# Recognition of a charged helical surface by a nanobody

A helix that mixes charged and small nonpolar side chains poses a double problem: a binder must cover the nonpolar surface without stranding the charges away from water or another polar partner. The site considered here, on a putative Se/S carrier protein-like domain-containing protein from Eubacteriales, is of this kind.

Target sequence: MDCLAVYDSGNYTIKMCRHFEKKGYAFEVISLPCKIAHTGCSYCLKFPEEYKDMVVAESKAMNYPVRYLYRVVKGHLKNTYEKIPL

Starting nanobody: QVQLQESGGGLVQAGGSLRLSCAASGFTDPPTLMGWYRQAPGKEREFVAWISRRGTTYYADSVKGRFTISRDNAKNTVYLQMNSLKPEDTAVYYCARFTIVGGRNDLYWGQGTQVTVSS

All structures and outcomes are computed predictions, and none has been checked by experiment. Numbering is sequential along each chain and follows no antibody scheme.

The nanobody's three variable loops (CDR1 to CDR3) and part of its framework lie against the target helix that carries Asp53, Val56, Ala57, Glu58, Lys60 and Ala61. Each variant is made from and compared with the working design, the best so far, and only improvements are carried forward.

## 1. Arg104Trp

Binder Arg104, in CDR3, forms a backbone-to-backbone hydrogen bond with the target's terminal Leu86. Following Arg104Trp, the complex shows improved predicted binding, and the replacement is kept.

Trp104 loses that bond and only grazes Leu86, while binder Trp50 gains packing against target Glu58. The benefit may be indirect, or may come from removing a positive charge near target Lys60.

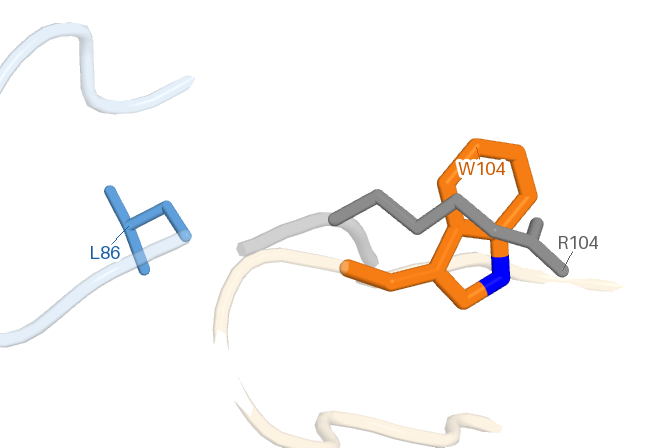
Arg104Trp beside target Leu86, with the old side chain gray, the new one orange and the target blue. Dashes in these pictures mark polar contacts in a single prediction; some don't hold up in repeat predictions, and the text doesn't count them.

## 2. Asn105Ser

Binder Asn105, in CDR3, hydrogen-bonds to target Lys60 through both backbone and side chain. With Asn105Ser present, the binder's hold is expected to loosen greatly.

No reliable binding arrangement emerges. Serine is polar too, but may be too short to reach the lysine.

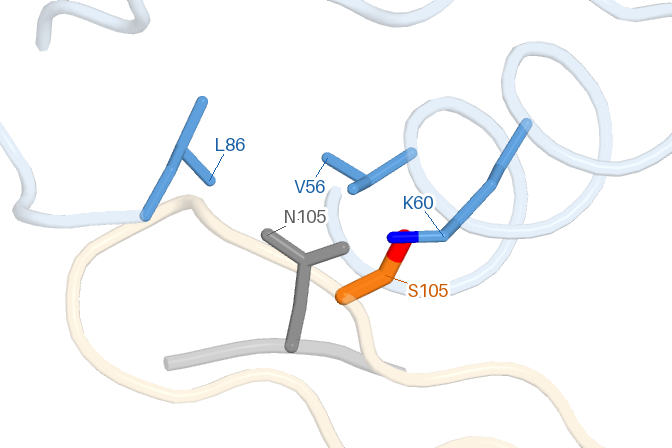
Asn105Ser, laid onto the earlier pose, near target Val56, Lys60 and Leu86.

## 3. Tyr58Leu

Binder Tyr58, in CDR2, rests against target Tyr51 and Met54. The Tyr58Leu variant looks, in prediction, like a far worse binder than the working design.

Its placement is uncertain. Leucine remains nonpolar but lacks the flat ring that probably suits these aromatic and sulfur-bearing neighbors.

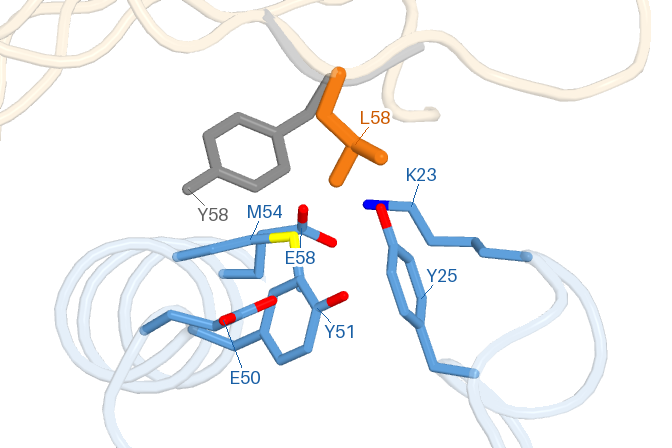
Tyr58Leu, superimposed on the earlier pose, near target Tyr51 and Met54.

## 4. Phe98Trp

Binder Phe98, in CDR3, covers target Val56 and Ala57. Following Phe98Trp, modelled binding is severely impaired.

The complex has no dependable geometry. Such small target residues let a ring approach the helix closely, perhaps leaving no room for the larger indole.

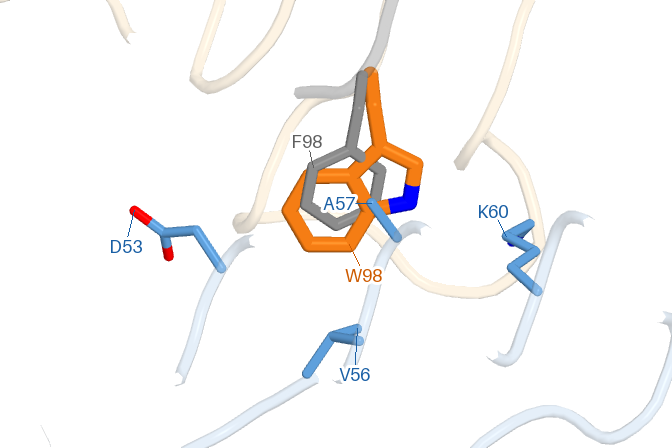
Phe98Trp, laid onto the earlier pose, by target Val56 and Ala57.

## 5. Leu107Asp

Binder Leu107, in CDR3, lies against target Lys60 and Ala61. Provided Leu107Asp is present, the predicted hold weakens sharply.

The variant cannot be placed with confidence. Aspartate could in principle pair with lysine, but the alanine methyl group and the lysine's hydrocarbon stem probably favor a nonpolar cover.

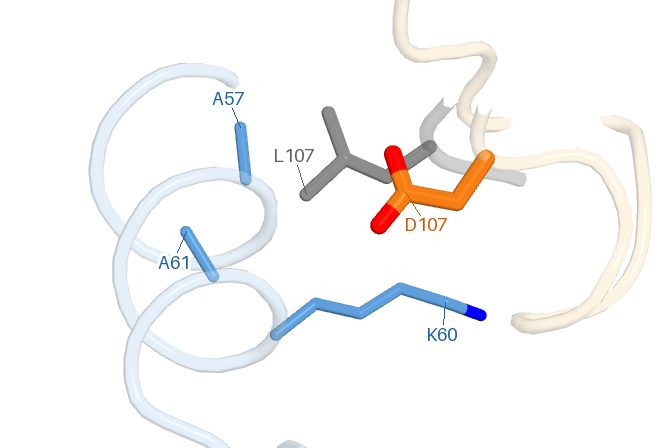
Leu107Asp, overlaid on the earlier pose, by target Lys60 and Ala61.

## 6. Ile100Val

Binder Ile100, in CDR3, only brushes target Asp53, Pro85 and Leu86. The Ile100Val variant is predicted to be a much poorer binder than the working design.

Val100 retains just a glancing contact with Asp53. Shortening seems to withdraw it from the target's tail, though such faint contacts do not explain so large a loss.

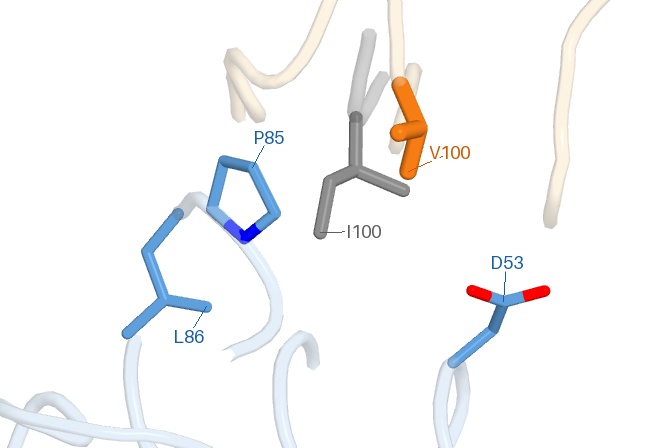
Ile100Val with target Asp53, Pro85 and Leu86.

## 7. Phe98Leu

Leucine replaces the binder ring that covers target Val56 and Ala57. Following Phe98Leu, computed binding falls steeply.

No trustworthy pose results. With both a larger and a smaller residue disfavored, shape appears to matter beyond hydrophobicity.

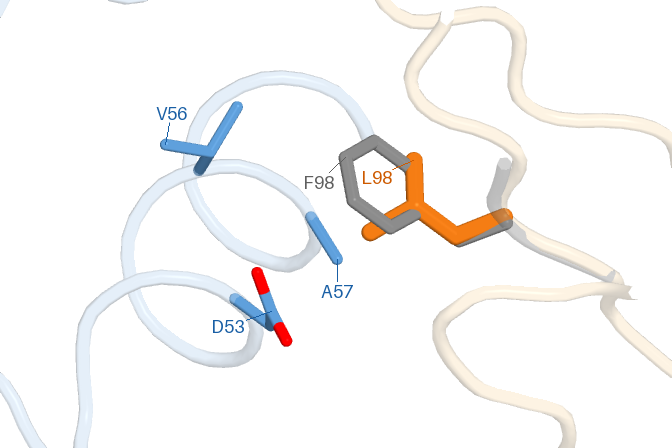
Phe98Leu, laid onto the earlier pose, near target Asp53, Val56 and Ala57.

## 8. Asp106Tyr

Binder Asp106, in CDR3, makes marginal contact with target Lys60. With Asp106Tyr in place, the hold is expected to become much looser.

The binding geometry is unresolved. Aspartate may attract the lysine at a distance or support the loop's shape, neither of which requires close contact with the target.

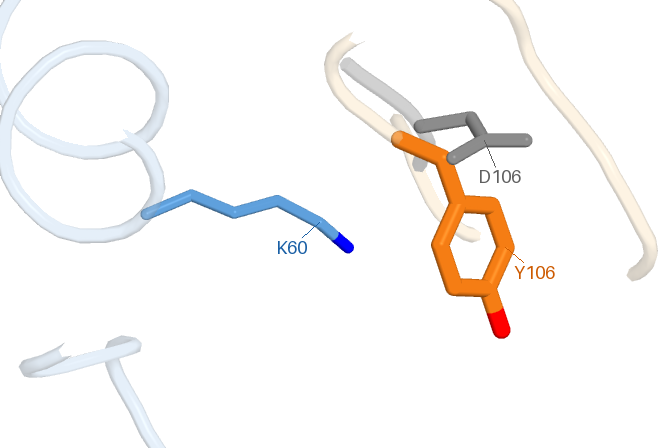
Asp106Tyr, superimposed on the earlier pose, beside target Lys60.

## 9. Phe98Tyr

This replacement adds a hydroxyl to the binder ring over target Val56 and Ala57. As modelled, the Phe98Tyr variant looks far weaker than the working design.

Its position on the target is doubtful. The hydroxyl may crowd the helix or be buried without a partner, consistent with a close fit around phenylalanine.

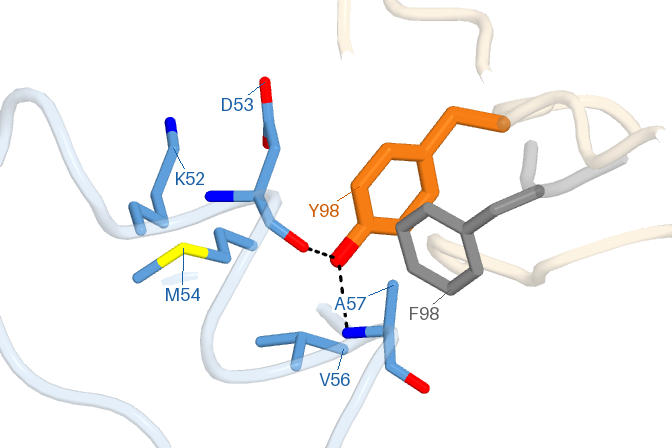
Phe98Tyr among target Asp53, Val56 and Ala57.

## 10. Asn105Gln

Glutamine lengthens by one methylene the binder side chain that hydrogen-bonds to target Lys60. Following Asn105Gln, the complex shows impaired predicted binding.

Gln105 keeps the backbone bond and lies against Lys60, but its amide now bonds to the backbone of target Val66. Binder Tyr37 takes over from Trp50 in bonding and packing with target Glu58, and binder Tyr58 gains a bond to the backbone of target Glu50. The new interactions apparently do not repay those lost.

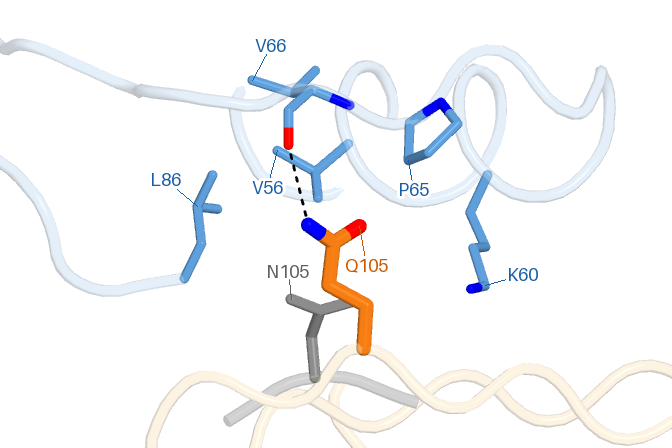
Asn105Gln with target Lys60, Pro65 and Val66.

## 11. Tyr58Phe

This replacement removes the hydroxyl from the binder ring against target Tyr51 and Met54. Provided Tyr58Phe is present, the hold is predicted to loosen.

Phe58 keeps the same packing and costs less than leucine, suggesting that ring and hydroxyl both contribute. The hydroxyl bonds to the backbone of target Glu50 in the starting model but not in the working design, so its role is uncertain.

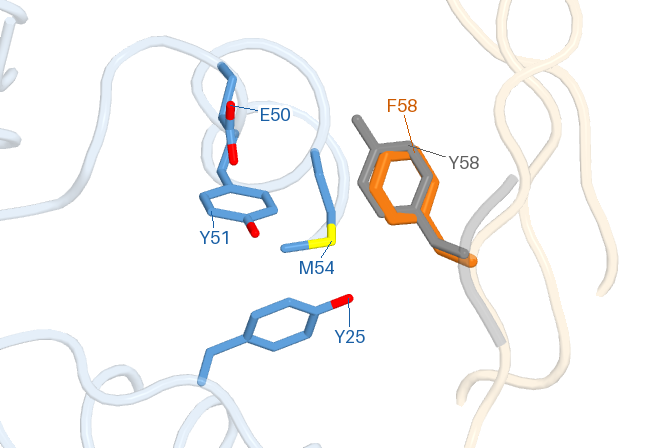
Tyr58Phe beside target Glu50, Tyr51 and Met54.

## 12. Thr32Asn

Binder Thr32, in CDR1, sits against target Asp53. The Thr32Asn variant looks like a better binder in prediction and becomes the working design.

Asn32 preserves the contact and adds a hydrogen bond to Asp53. Binder Phe98 also gains contact with Asp53, while binder Phe47 leaves target Glu58. An amide donor suits a carboxylate, which plausibly explains the gain.

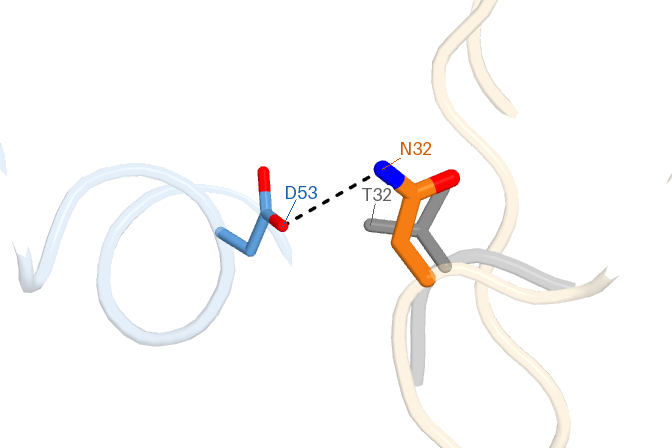
Thr32Asn beside target Asp53.

## 13. Tyr58Met

A flexible chain replaces the binder ring that meets target Tyr51 and Met54. Following Tyr58Met, predicted binding deteriorates greatly.

No convincing pose is found. As with leucine, a nonpolar chain seems a poor substitute for a rigid aromatic face.

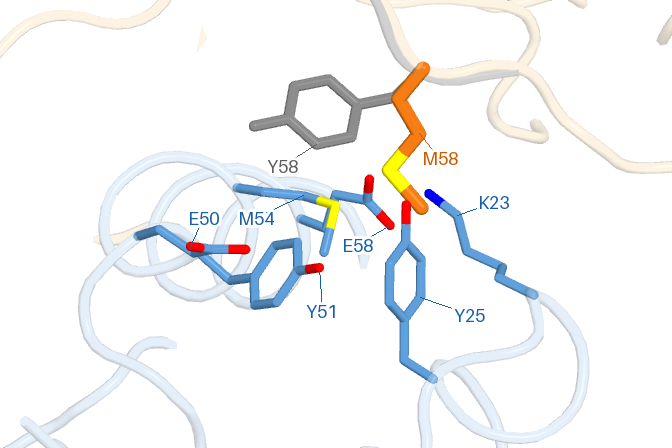
Tyr58Met, overlaid on the earlier pose, near target Tyr51 and Met54.

## 14. Trp50Ile

Binder Trp50, in CDR2, covers target Ala57 and Glu58 and hydrogen-bonds to the latter. With Trp50Ile present, the modelled grip slackens drastically.

The variant has no well-defined placement. Isoleucine offers neither the indole's breadth nor its NH donor, and either loss could be responsible.

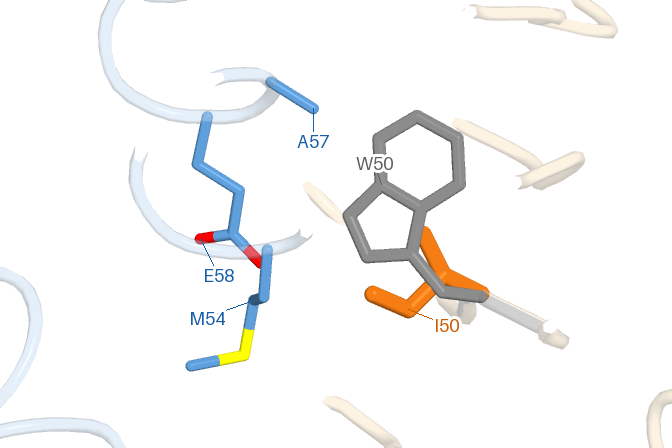
Trp50Ile, laid onto the earlier pose, by target Met54, Ala57 and Glu58.

## 15. Ile100Trp

Binder Ile100 now lightly touches target Lys52, Asp53 and Leu86. The Ile100Trp variant is predicted to bind better than the working design, and is carried forward.

Trp100 nestles against target Lys52, Asp53, Val56, Leu69, Ile84 and Leu86, and hydrogen-bonds to the backbone of Pro85. The indole appears to fill a largely nonpolar recess between helix, strand and tail that isoleucine and valine leave open.

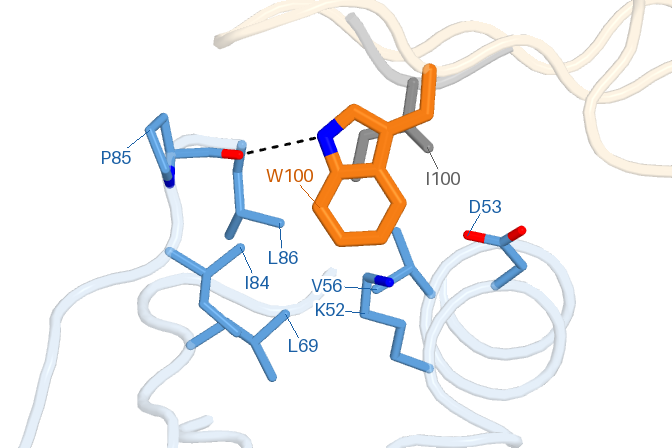
Ile100Trp among target Val56, Leu69, Ile84, Pro85 and Leu86.

## 16. Asn105Gln

Binder Asn105, still hydrogen-bonded to target Lys60, becomes glutamine in a design that now includes Asn32 and Trp100. Following this replacement, computed binding is heavily impaired.

The amide again trades Lys60 for the backbone of target Val66. Binder Tyr37 and Phe47 engage target Glu58 as Trp50 loses its packing there, and binder Asn32 parts from target Asp53. That last loss may explain why the penalty is larger than before.

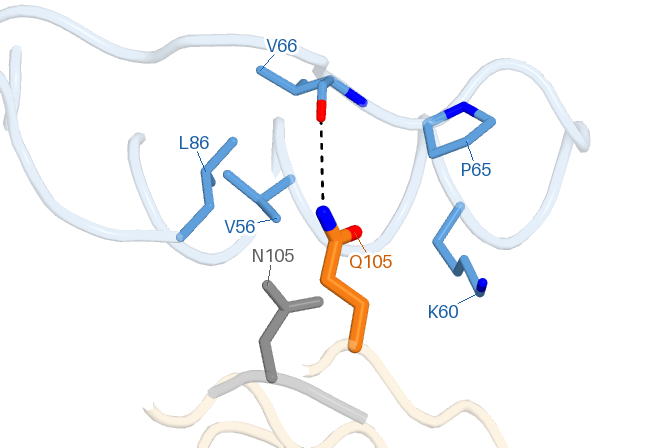
Asn105Gln near target Lys60, Val66 and Leu86.

## 17. Asn105Phe

An aromatic ring replaces the binder amide that bonds to target Lys60. Provided Asn105Phe is present, the hold is expected to weaken greatly.

The complex cannot be modelled confidently. Phenylalanine adds bulk and cannot accept the hydrogen bond; together with serine and glutamine, it suggests that both polarity and length matter here.

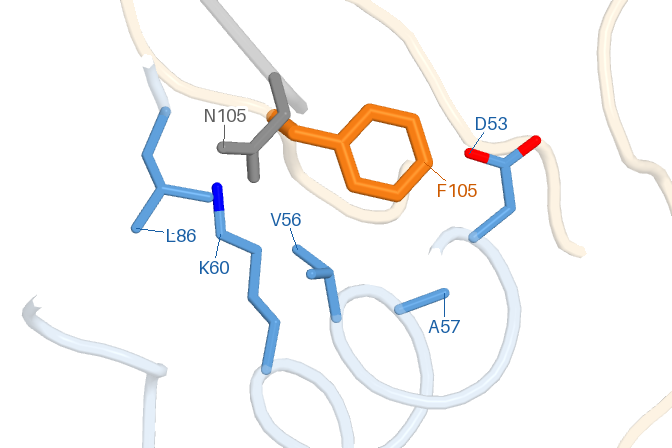
Asn105Phe, superimposed on the earlier pose, near target Val56, Lys60 and Leu86.

## The resulting design

The best design combines Arg104Trp, Thr32Asn and Ile100Trp. It is predicted to bind far better than the starting nanobody, with a confidently modelled interface.

Final sequence: QVQLQESGGGLVQAGGSLRLSCAASGFTDPPNLMGWYRQAPGKEREFVAWISRRGTTYYADSVKGRFTISRDNAKNTVYLQMNSLKPEDTAVYYCARFTWVGGWNDLYWGQGTQVTVSS

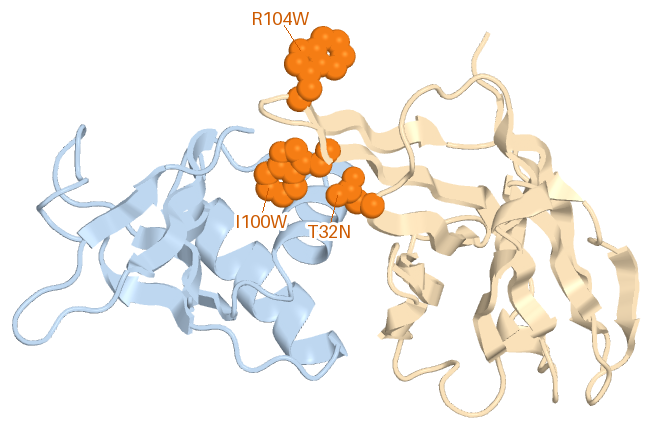
The final complex, with the target pale blue, the binder pale orange and the side chains of Asn32, Trp100 and Trp104 as orange spheres.

## What the target asks of a binder

The predictions favor aromatic residues matched to the space available: binder Phe98 over target Val56 and Ala57, binder Trp50 across target Ala57 and Glu58, binder Tyr58 against target Tyr51 and Met54, and binder Trp100 in the recess by target Leu69 and Ile84.

Around these, they favor short amides facing the charges, with binder Asn32 at target Asp53 and binder Asn105 at target Lys60. Binder Leu107 supplies nonpolar cover for target Lys60 and Ala61. Binder Trp104 and Asp106 are also preferred over the alternatives tried, despite little direct contact.

The changes to avoid in the binder, by these predictions, are aliphatic residues at 50 or 58, loss of the Tyr58 hydroxyl, even close relatives of Phe98, a small side chain at 100, a different length or a ring at 105, and an acid at 107.